A proline, flanked by a leucine and a valine in a loop, marks one edge of this site on an Lrp/AsnC family transcriptional regulator from Burkholderiaceae. The binder is an 89-residue minibinder.

Target sequence: MQASQTQIDAFNSLSTKEISDTQKRIVETFGGDLRLTFTREEIAARVSLKVATVCGRVNELVKAGVLAGRGDTKRPGHRNKEQLIGLPVEVAA

Starting design: SMRLEIAKRGLEKVFDNGLDEAAIKVLEEAKKYADDEVKKLLQNAINLIQKGDTYLAKLLIKVIMEHEEKTGKNPKALEILLKFFIANA

Co-folded model of the target and the binder:
């Protein structure tokens, strides 16, 4: 059974707004400061959202060129390096 | 600053008012006076406008203006952006 077109449109509209609101909140974490970098986990903590949700939004923002990978960091107790995210600039470490 | 807040209001209206090409031209002009880091950001904003991703373009342009006001690194580039967006507030 397929939902009505009106129900599908309402669902898609709410999902789109939630995605764009989350993208906005993530970008605002960087506050126009070229030096700020955060891991996806750190972003998720700052915006109080699940890491999985933030990963999707960060991937979208990176693909769009609003954010970029800015190197890696190795956190104590972690086996793998984690990607640092920041504004898409080339800044000497 | 008050000029930046007025510019942000203009930025919210520019694409709804169909001024996409004018915004691209202003961003291209600002690039001429920006360092390599800000030039990259401005180009990414242009690319977003050209793709129709005006919501993401607005987020990036707002961040660029905030950065430039705080740092003063590219004052001519910022003035070009402020003048355009204030005029459209």

Every structure and every shift in binding described here comes from computation, not experiment. The binder meets the target through helices 3 and 4. Each round mutates the working design, the best binder so far, and is judged against it.

Q: What does L41R do in helix 3?

A: It is predicted to be very damaging. Binder Leu41 packs against the target's Pro88 and Val89, and with arginine no reliable pose emerges. A charged group probably suits this nonpolar patch poorly.

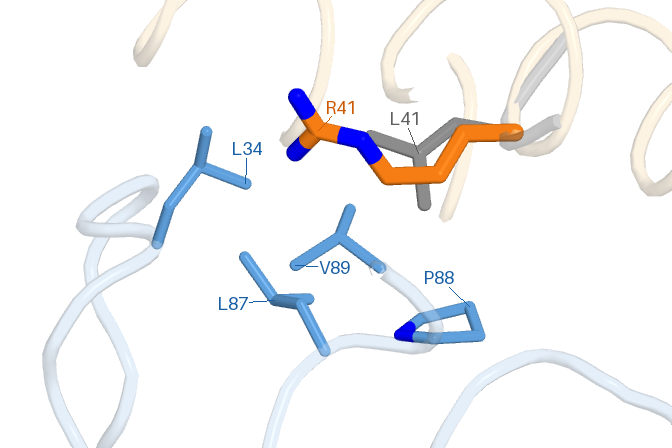
L41R overlaid on the earlier pose near target Pro88 and Val89, with the old side chain gray, the new one orange and target residues blue. The close-ups each come from a single predicted structure, whose polar contacts are dashed; the discussion ignores those that don't recur across predictions.

Q: How do K40E, L56M and L59M fare together?

A: The modelled interaction gets much weaker. Binder Leu59 rests on target Lys24, while Lys40 and Leu56 only graze the target. The variant cannot be placed with confidence, and no single mutation can be blamed.

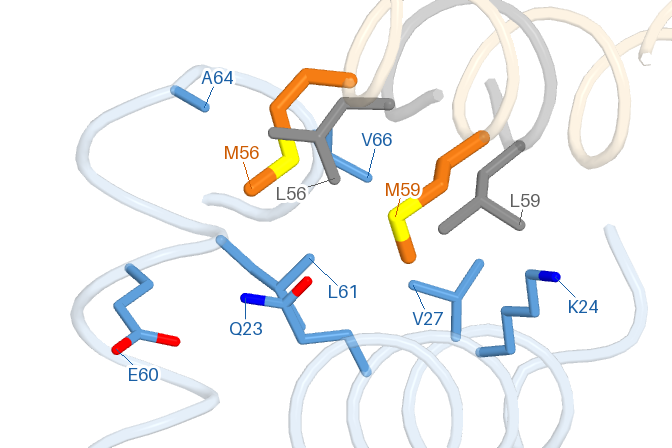
L56M and L59M near target Gln23, Lys24 and Val66.

Q: What about E37R, Y55N and L59R?

A: The trio is predicted to be very harmful. The original residues touch the target's Val89, Ser20 and Lys24 respectively, and the variant has no dependable pose. An arginine beside target Lys24 might be repelled, though that is untested alone.

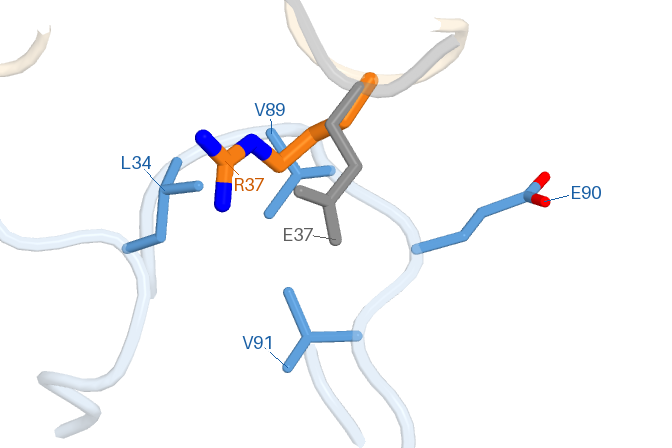
E37R overlaid on the earlier pose near target Val89 and Glu90.

Q: What happens with E37Y?

A: The modelled interaction gets weaker. Where glutamate packs on target Val89, tyrosine spans Pro88 to Glu90 and hydrogen-bonds to the backbone. But the binder shifts, and its Asn44 loses a hydrogen bond to the backbone of target Gly65. Local gains may be paid for elsewhere.

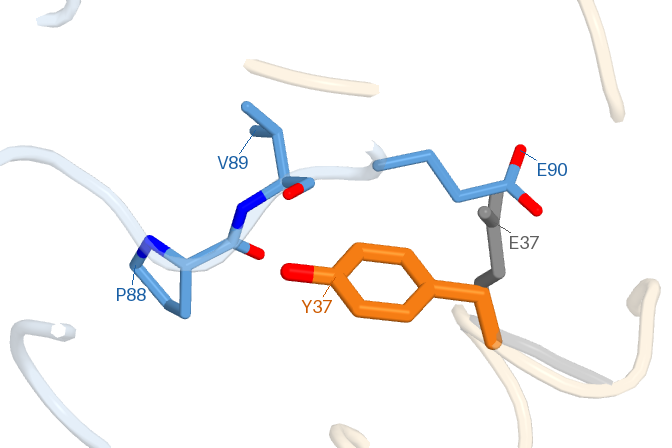
E37Y by target Pro88, Val89 and Glu90, with the old binder overlaid on the new pose.

Q: And N44L, further along helix 3?

A: It is predicted to be damaging. Leucine still touches target Gly65 but cannot hydrogen-bond to its backbone, and binder Leu48 leaves target Ala64. These losses seem to outweigh the gains, which include a salt bridge from binder Lys62 to target Glu28.

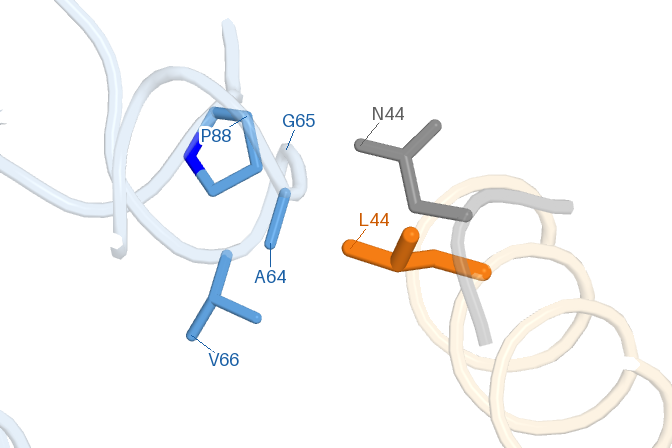
N44L near target Ala64 and Gly65.

Q: What comes of L60Y in helix 4?

A: The modelled interaction weakens sharply. Binder Leu60 only brushes the target's Gly65 and Val66, yet tyrosine leaves no trustworthy pose. There may be too little room for a ring.

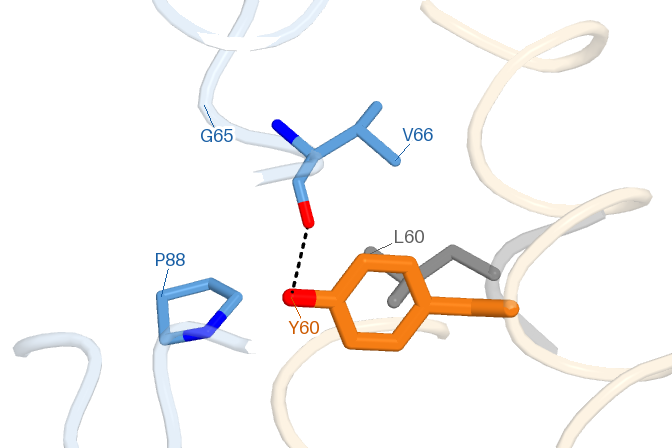
L60Y near target Gly65 and Val66.

Q: How does L41E fare?

A: This mutation is predicted to be very harmful. The leucine that covers target Pro88 and Val89 is gone, and the pose becomes uncertain. With both charges faring badly, the position appears to need a hydrophobic side chain.

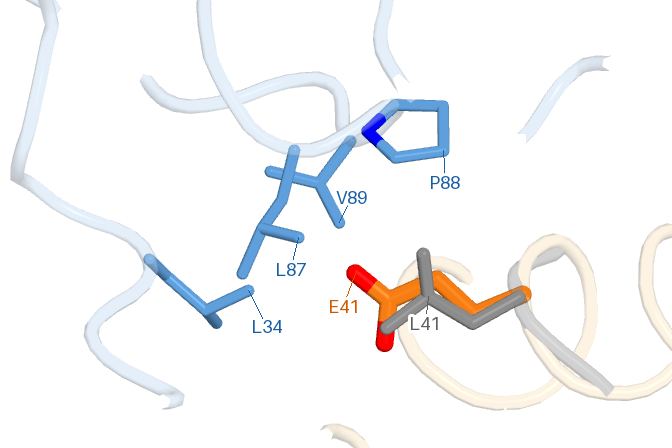
L41E overlaid on the earlier pose near target Pro88 and Val89.

Q: What do L48D, Y55S and H67I do together?

A: They are predicted to be severely damaging. They replace the binder residues that pack on target Ala64 and hydrogen-bond to the backbones of target Ser20 and Gly32. No convincing complex results, and their shares cannot be separated.

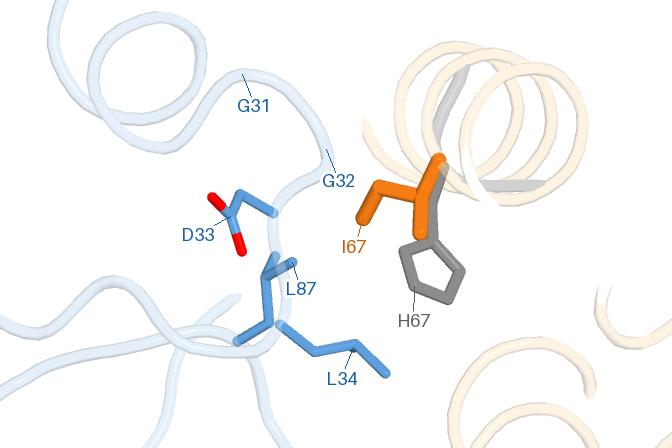
H67I overlaid on the earlier pose near target Gly32 and Leu34.

Q: What is the effect of L59F?

A: It is predicted to be advantageous, and the variant becomes the working design. Leucine packs on target Lys24, whereas phenylalanine reaches Val27, Gly31, Val66 and Leu87. The ring probably fills this nonpolar surface better. The pose shifts, giving binder Tyr55 a hydrogen bond to target Glu28 but costing several helix 3 contacts.

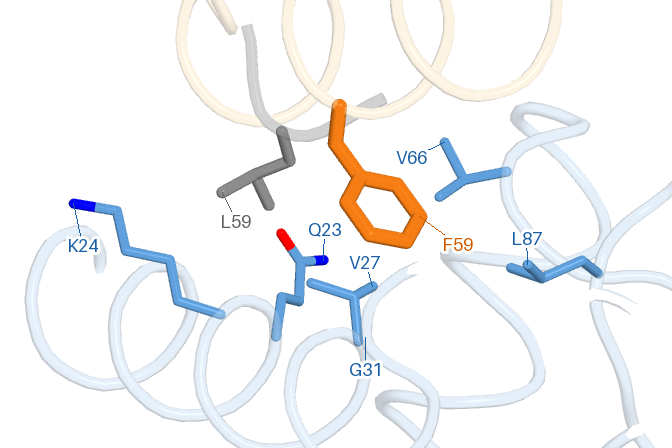
L59F among target Lys24, Val27, Val66 and Leu87.

Q: What follows from Y55F, F59L and H67Y?

A: The modelled interaction gets weaker. In a shifted pose, binder positions 55 and 67 lose hydrogen bonds to target Glu28 and the Glu90 backbone, and leucine at 59 gives up target Val27 and Leu87. Any of these could contribute.

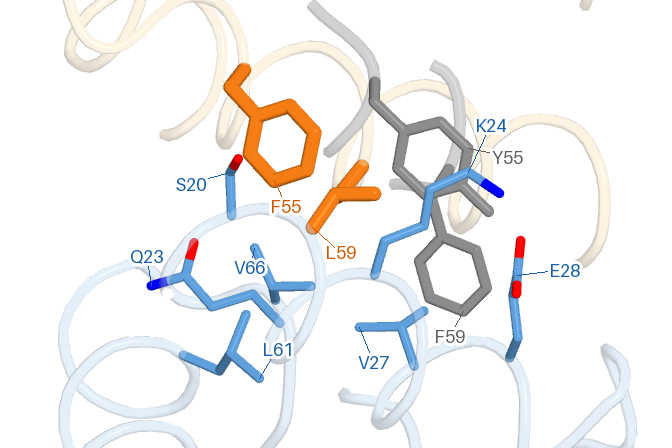
F59L and Y55F near target Lys24, Val27 and Glu28.

Q: How about V63Q?

A: Here it is predicted to be very harmful. Glutamine keeps valine's contact with target Leu87 and adds Gly32, while binder Phe59 loses target Gly31. The contacts hardly explain so large a drop, though the amide may lack a partner in this pose.

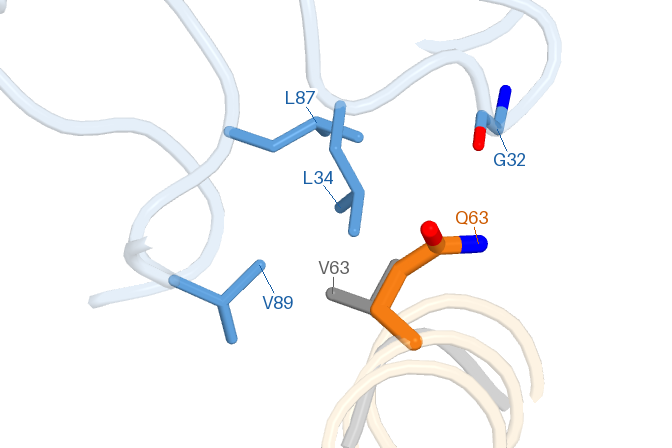
V63Q near target Gly32 and Leu87.

Q: What does E66I bring?

A: It is predicted to be helpful and joins the working design. Glutamate scarcely reaches target Gly32, but isoleucine packs on Gly32 and Leu34, and binder His67 also gains Leu34. A nonpolar side chain likely covers this loop better than a charged one.

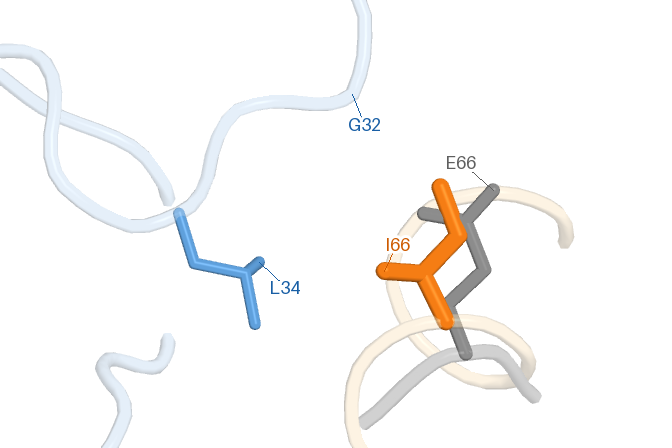
E66I beside target Gly32 and Leu34.

Q: What happens with E37P?

A: It is predicted to be tolerated, with no clear change, and is not kept. Binder Glu37, by now back against target Val89, loses that contact as proline, and so does binder Leu41. Those contacts seem dispensable in this pose.

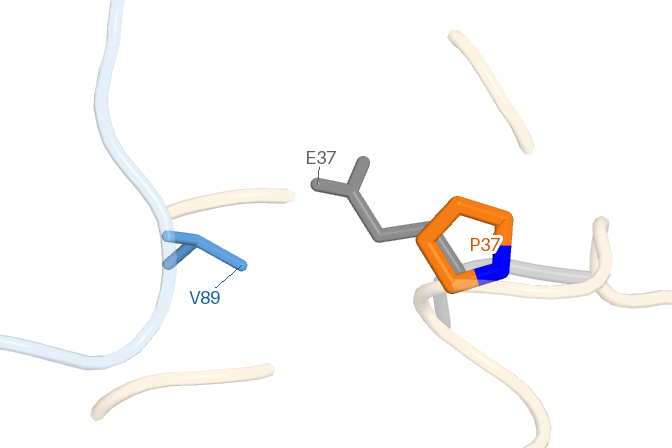
E37P near target Val89.

Q: What if I6E, E37P and V63Q come together?

A: The modelled interaction gets stronger, and all three enter the working design. In a shifted pose, binder Gln63 packs on target Val27 and Leu87 and hydrogen-bonds to the Gly32 backbone. Binder Pro37 touches target Val89, and binder Asn44 and Leu48 regain target Gly65 and Ala64. Position 6, in helix 1, has no lasting target contact before or after. A satisfied amide may explain why glutamine now fits, but Ile66 is also new since its earlier test, and no one mutation can take the credit.

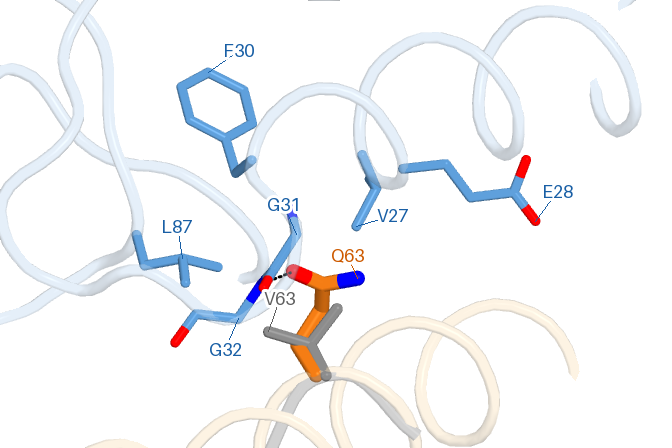
V63Q near target Val27, Gly32 and Leu87, with the old binder overlaid on the new pose.

Q: What does Y55K change?

A: It is predicted to be harmless, bringing no gain, and the working design keeps tyrosine. The ring packs on target Ser20, which lysine only skims, so this contact probably contributes little.

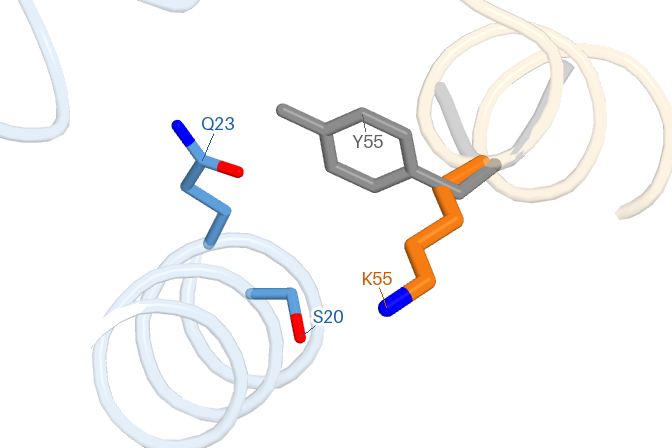
Y55K near target Ser20 and Gln23.

Q: How does L48F turn out?

A: The modelled interaction becomes far weaker. Phenylalanine keeps leucine's contact with target Ala64 and adds Val66, but the binder adopts a different pose. The ring may be too bulky for the previous arrangement.

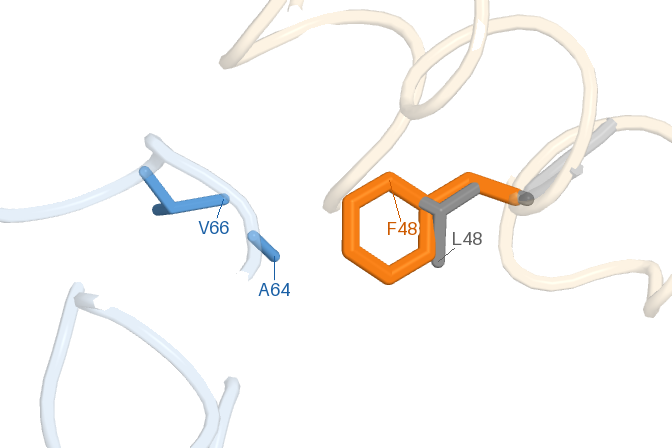
L48F by target Ala64 and Val66, with the old binder overlaid on the new pose.

Q: And P37L, N44V and I66P together?

A: They are predicted to be highly damaging. Binder Leu37 still meets target Val89, but Val44 cannot hydrogen-bond to target Gly65, Pro66 loses target Gly32, and the pose shifts. Proline may also distort helix 4, though the causes are not separated.

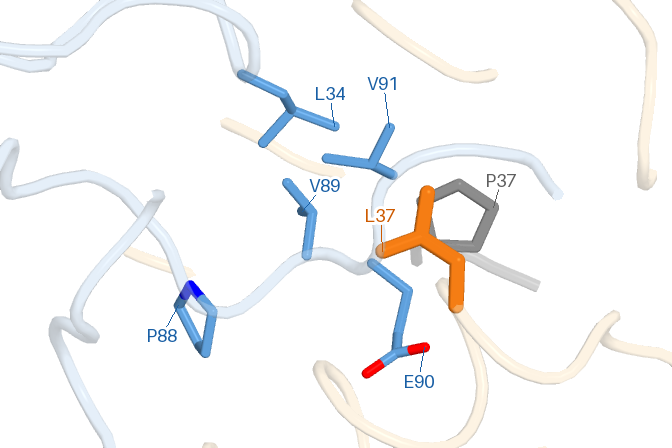
P37L near target Pro88 and Val89.

The best design overall carries I6E, E37P, L59F, V63Q and E66I. It is predicted to bind far better than the starting design, with a confidently modelled interface.

Final design: SMRLEEAKRGLEKVFDNGLDEAAIKVLEEAKKYADDPVKKLLQNAINLIQKGDTYLAKFLIKQIMIHEEKTGKNPKALEILLKFFIANA

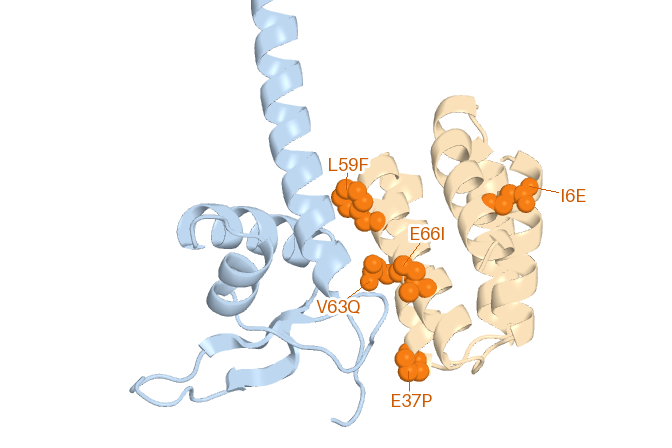
The final complex, with the target pale blue, the binder pale orange and side chains that differ from the start as orange spheres.

Against this target, the predictions favor nonpolar packing combined with hydrogen bonds to loop backbone. On binder helix 3, they favor leucine at 41 over target Pro88 and Val89, asparagine at 44 for the Gly65 backbone, and leucine at 48 against Ala64. On helix 4, they favor phenylalanine at 59, finally seated on target Gln23, Lys24 and Val27, and isoleucine at 66 against Gly32. Binder His67 and Lys70 hydrogen-bond to the backbone of target Gly32 and Gly31, though neither is tested alone. Glutamine at 63 is favored only alongside the other retained mutations, where it too bonds to Gly32.

Binder position 55 tolerates lysine, and 37 tolerates proline. The predictions argue against charge at 41, losing the amide at 44, and aromatic rings at 37, 48 or 60, even where a ring adds contacts.